The target is cell division protein ZapA from unclassified Xanthomonadaceae.

Target sequence: MSAPKSTSEAVSIRILDRDYTIGVSQEERASLLSAARALDERMREIRNANRIAPIEQIAVLAALHLAHELETQGNLTLSSNQRIHQAVDALELRMNFLERADASR

Starting minibinder: MVEKVVRAILAVFELVDRKPGGRVTFREVSRIVRRILLEDPGEPVPPKVLMVRILAIYIAAQAYGERRRRAAQ

The two are predicted to dock like this:
């Protein structure tokens, strides 16, 4: 048994000056590299606006904002922005449970 | 769709909570995210958008898992 999909490739990407090595199929390599560039650009913008936010919060915000903006095709309304903020607040509350446990305040 | 992204993030973080050392692979994250974001055929997700969401959630999960490991020391 030697399925072509067993030829996963290790792809190196760089996000917020940190390297990640990710195994994906050959068919996904270009898509992953393109996504990494778009994500890095957006996360740097979010970091500039939230200089003390940990990377997991920046990544969550990026997932919500990039996906929302693309789905609405730039038709961002006040109500749409509010729902993003509400969703982020709910997630940060859950993540802050873990952050408070890490002890390094 | 925002609410589905929130659900996907929480499902991935629950996986991190169950995994030894909080270690998850990109494939595991991708599977969960695709299951949730593509559950409704009437709300399609463009492939480029989907990949960006999967990658962002994966990076968040990696950081969450690392924070858990550091908190255990």
């Amino acid at each position: 048994m030697s399925a072509p999909k067993s030829t996963s490739e290790a792809v190196s990407i760089r996000i917020l000056d940190r390297d990640y090595t990710i195994g994906v199929s050959q068919e996904e390599r270009a898509s992953l590299l393109s996504a990494a560039r778009a994500l890095d650009e957006r996360m740097r913008e979010i970091r500039n606006a939230n200089r003390i936010a940990p990377i997991e919060q920046i990544a969550v915000l990026a997932a919500l904002h990039l996906a929302h903006e693309l789905e609405t095709q730039g038709n961002l309304t006040l109500s749409s922005n509010q729902r993003i903020h509400q969703a982020v607040d709910a997630l940060e509350l859950r993540m802050n449970f873990l952050e408070r446990a890490d002890a390094s305040r | 769709m925002v609410e589905k992204v929130v659900r996907a993030i929480l499902a991935v973080f629950e996986l991190v909570d169950r995994k030894p050392g909080g270690r998850v692979t990109f494939r595991e994250v991708s599977r969960i995210v695709r299951r949730i974001l593509l559950e409704d055929p009437g709300e399609p997700v463009p492939p480029k958008v989907l990949m960006v969401r999967i990658l962002a959630i994966y990076i968040a999960a990696q950081a969450y898992g690392e924070r858990r490991r550091r908190a255990a020391q």

The structures and outcomes below are computed predictions, and no binding was measured.

Should the binder carry E3R/V5A, its predicted affinity will hold steady. In the first helix, Glu3 gives up a salt bridge to target Arg83, and Ala5 only grazes Leu64 and Ala67, where valine sat against Ala63 and Leu64. Binder Met1 meanwhile reaches Glu71. The starting design remains the parent sequence.

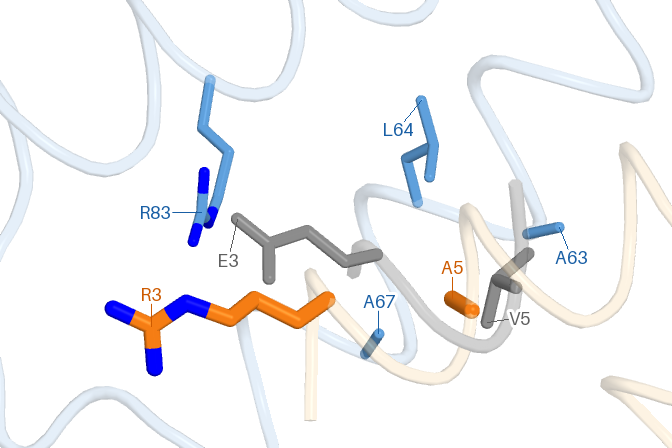
E3R and V5A near target Ala63, Leu64, Ala67 and Arg83, with old side chains gray, new ones orange and target residues blue. Here and below, any dashes link polar atoms that lie close in one sampled model; some don't hold up in repeat predictions, and the text doesn't count them.

Carrying P46T/A63V, the modelled complex appears as stable as the parent's. Neither residue at loop position 46 keeps contact with ZapA. In the third helix, Val63 adds target Ile55 to its contact with Glu56, but binder Ile59 loses Ile55, so the mutant may simply trade contacts. It is not kept.

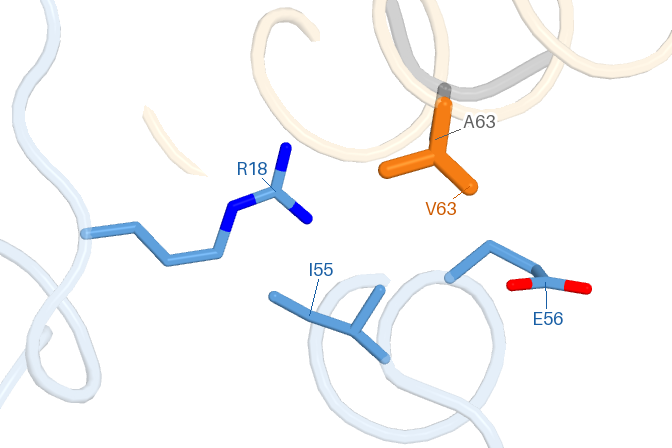
A63V beside target Arg18, Ile55 and Glu56.

Here I59E sharply lowers predicted binding and is dropped. Ile59, in the third helix, lies against target Ile15, Tyr20, Ile55 and Ala59. Glutamate hydrogen-bonds to Tyr20 and touches Met43, but leaves both isoleucines. One hydrogen bond probably cannot repay the cost of stripping water from a charge in such nonpolar surroundings.

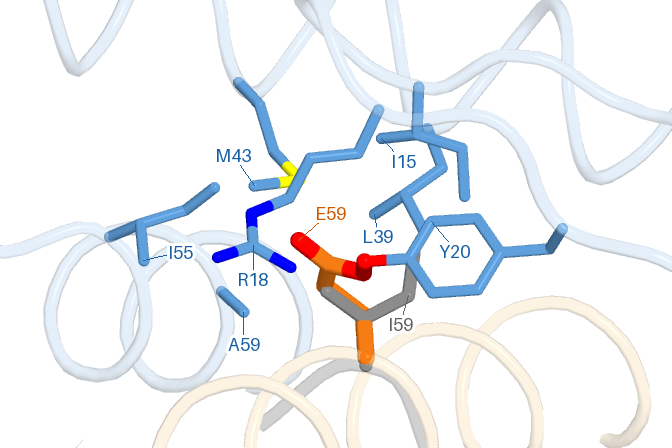
I59E among target Ile15, Tyr20, Met43, Ile55 and Ala59.

Judged against the parent sequence, the L55F mutant's computed hold is far looser. One turn from Ile59, binder Leu55 nestles among target Ile13, Leu32, Ala35, Ala36 and Leu39. Phenylalanine reaches Ile15 and Ile22 but loses Ala35, and binder Val5 parts from Ala63. The rigid ring is hydrophobic enough but may fit poorly, and leucine stays.

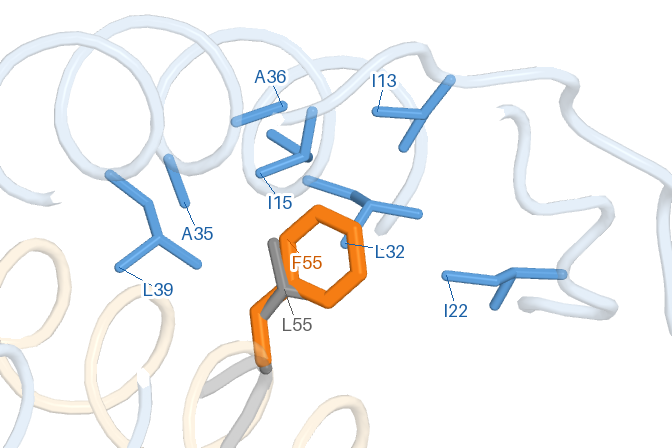
L55F among target Ile13, Ile15, Ile22, Leu32, Ala35, Ala36 and Leu39.

Should the binder carry V2I/Y64R, its affinity is expected to rise. Ile2 touches target His68, as valine did. In the third helix, Tyr64 leaned on target Leu98, whereas Arg64 lies against Glu56 and Met95, forming a salt bridge with the first and a hydrogen bond to the backbone of the second. Binder Leu10 also gains Met95, and Phe13 gains Glu56 and Phe97. Arginine's long, charged side chain plausibly suits this site, though the two substitutions share the result. This mutant becomes the parent sequence.

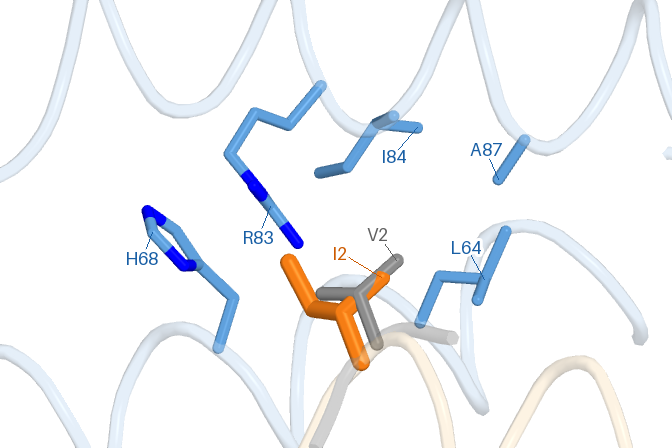
V2I near target Leu64, His68 and Arg83.

Carrying V5L/R64Y, the predicted complex appears less stable than the parent's. Leu5 keeps target Leu64 but loses Ala63. Tyr64 still touches Met95, but the salt bridge and backbone hydrogen bond disappear, as do the recent gains at binder Leu10 and Phe13. This fits a useful role for Arg64, although V5L could also be responsible. Neither substitution is kept.

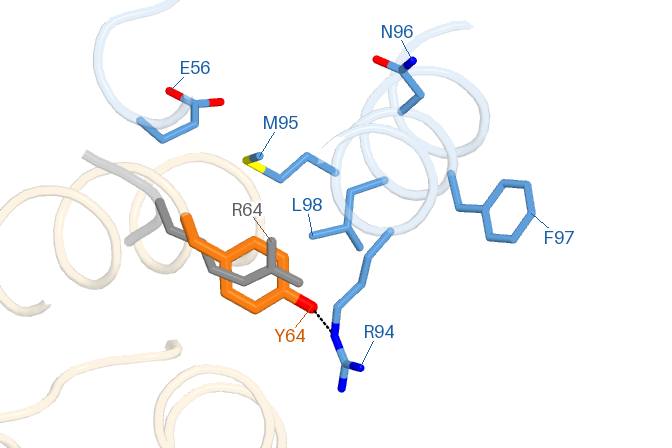
R64Y near target Glu56, Met95, Phe97 and Leu98.

Here R53I raises predicted binding. In the third helix, Arg53 touched target Ala67 without forming a salt bridge, while isoleucine settles against Leu66. Binder Met1 now reaches Ala67 and Leu70, and Ile2 also meets Ala67. A compact nonpolar side chain likely suits this hydrophobic stretch and may let the binder's N-terminus approach. R53I joins V2I/Y64R in the parent sequence.

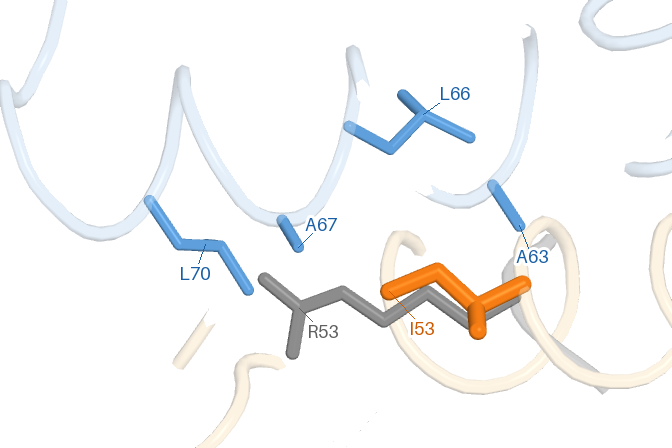
R53I beside target Ala63, Leu66, Ala67 and Leu70.

Judged against this parent, the F26L mutant's modelled hold is neither firmer nor looser. Phe26, in the second helix, covers target Ile22, Val24 and Leu32, while leucine reaches only Ile22. Binder Arg64 also loses its hydrogen bond to Met95. The contacts do not explain why these losses cost so little, and the parent is unchanged.

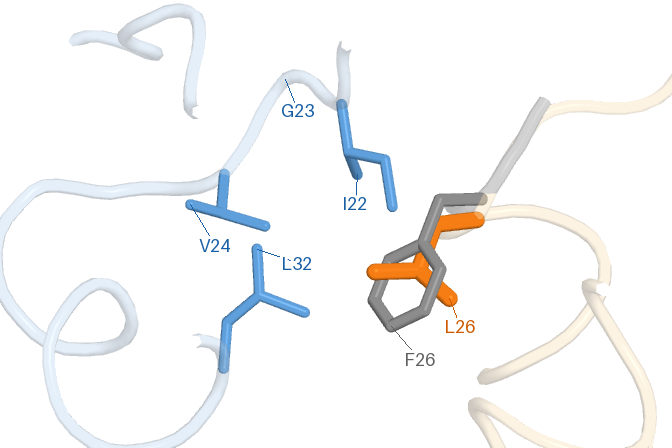
F26L near target Ile22, Val24 and Leu32.

Should the binder carry L10Q, its computed affinity will stay level. This first-helix position keeps target Leu91 and Met95 and loses Arg94. Glutamine's methylene groups may supply enough of the packing that leucine provided. The parent retains Leu10.

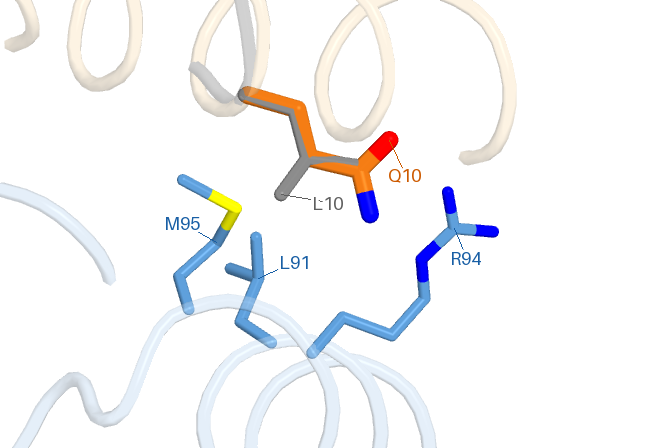
L10Q beside target Leu91, Arg94 and Met95.

Carrying I9F/L55W, the modelled complex appears less stable, and the mutant is set aside. In the first helix, Phe9 adds target Ala63 to Val60 and Leu91. Trp55 spreads to Ile15, Tyr20 and Ile22 and hydrogen-bonds to the backbone of Leu32, but leaves Leu39. Binder Ile2, Val6 and Phe13 lose contacts, suggesting that the added bulk shifts the first helix. This echoes L55F, though either ring could be at fault.

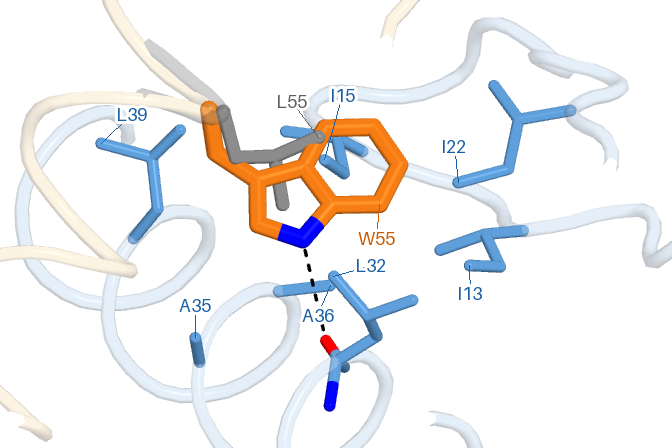
L55W among target Ile13, Ile15, Ile22, Leu32, Ala36 and Leu39.

Here P46V/L55V keeps predicted binding steady. The loop loses the contact that Pro46 now makes with target Leu70, and Val55 retains only Leu39 from leucine's pocket. Set beside the aromatic mutants, this suggests that the pocket tolerates underfilling better than crowding. The parent keeps Pro46 and Leu55.

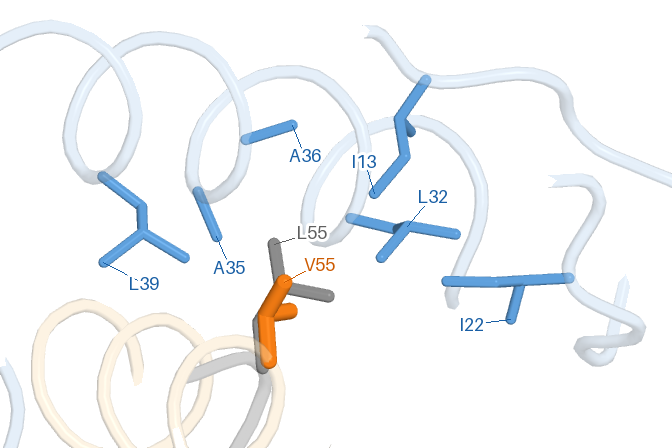
L55V among target Ile13, Leu32, Ala35, Ala36 and Leu39.

Judged against the parent sequence, the I2Y mutant's predicted hold is much the same. Ile2 now touches target Ala67, His68, Glu71 and Arg83, and its backbone hydrogen-bonds to Glu71. Tyrosine keeps only the packing against Glu71, while binder Ile9 gains Leu64. The chain end may be free enough to rearrange cheaply. The substitution is not adopted.

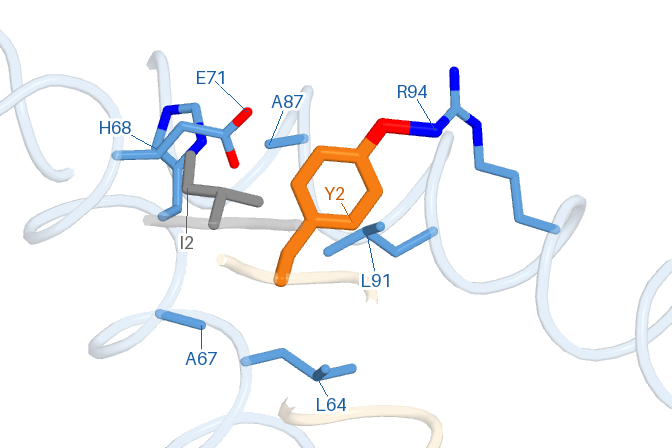
I2Y near target Leu64, Ala67, His68 and Glu71.

Should the binder carry R67N, its affinity is expected to hold steady. Late in the third helix, Arg67 forms salt bridges with target Glu56 and Glu99, whereas the shorter, neutral asparagine only brushes Glu56. These bridges may add little because water competes for the charges. The parent stays as it is.

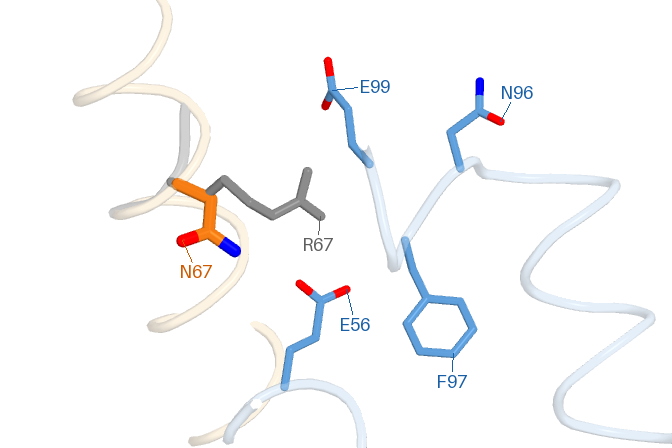
R67N near target Glu56, Phe97 and Glu99.

Carrying D17H, the computed complex appears as stable as the parent's. Asp17, in the first helix, scarcely reaches target Met95, while histidine rests on Leu98 and Glu99. Binder Ile2, Val6 and Leu10 lose contacts along the same helix, perhaps cancelling the gain. Asp17 remains.

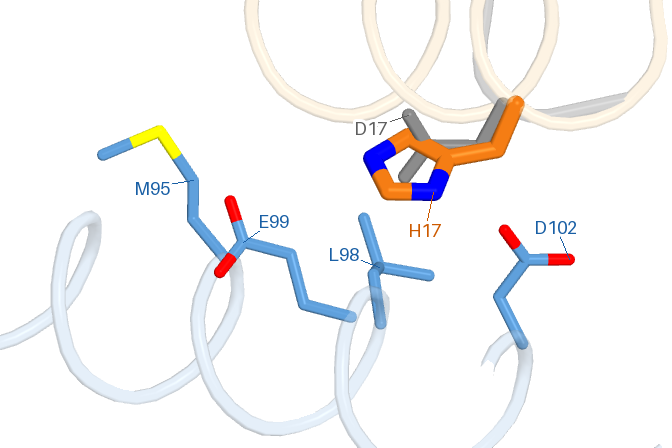
D17H near target Met95, Leu98 and Glu99.

Here R67T leaves predicted binding unchanged and is not kept. Threonine loses arginine's salt bridges and just skims target Glu99. As with asparagine, the result suggests that a positive charge is optional at binder position 67.

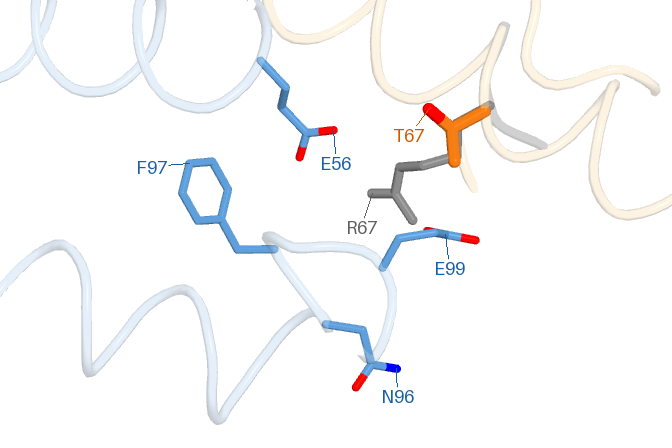
R67T near target Glu56, Phe97 and Glu99.

Judged against the parent sequence, the M51R/V52Q mutant's modelled hold is neither firmer nor looser. Early in the third helix, Met51 touches target Ser31 and Ala35, while arginine leaves Ala35 and hydrogen-bonds to Ser31. Gln52 keeps valine's contacts with Ala35 and Leu66 and exchanges Leu39 for Ala38. These long side chains may pack with their stems while their polar tips reach water. Neither is carried forward.

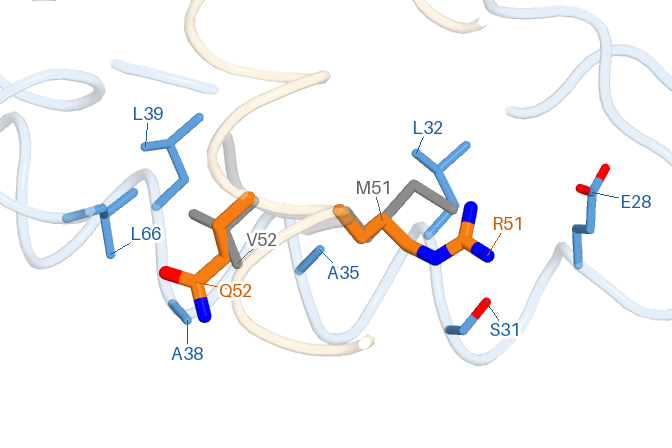
M51R and V52Q near target Ser31, Ala35, Ala38, Leu39 and Leu66.

The best design carries V2I/R53I/Y64R and is predicted to bind far better than the starting one.

Final sequence: MIEKVVRAILAVFELVDRKPGGRVTFREVSRIVRRILLEDPGEPVPPKVLMVIILAIYIAAQARGERRRRAAQ

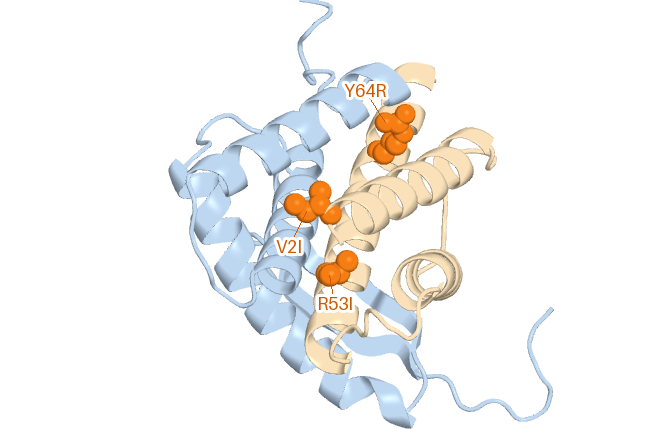
The final complex, with ZapA pale blue, the binder pale orange and the side chains that differ from the start as orange spheres.

For ZapA, the predictions favor an aliphatic core on the binder's third helix: Leu55 in the pocket around target Leu32 and Leu39, Ile59 against Tyr20 and Ile55, and Ile53 against Leu66. They also favor Arg64 paired with target Glu56 and the Met95 backbone, although it was never tested alone. Binder Val5, Ile9 and Phe13 extend the nonpolar surface along the first helix, and Phe26 adds to it from the second.

The tested substitutions at binder positions 2, 10, 17, 26, 51, 52 and 67 are tolerated, so neither added contacts nor lost salt bridges reliably change predicted affinity. What the predictions argue against is a negative charge at position 59 and an aromatic ring at position 55, where even the smaller valine appears acceptable.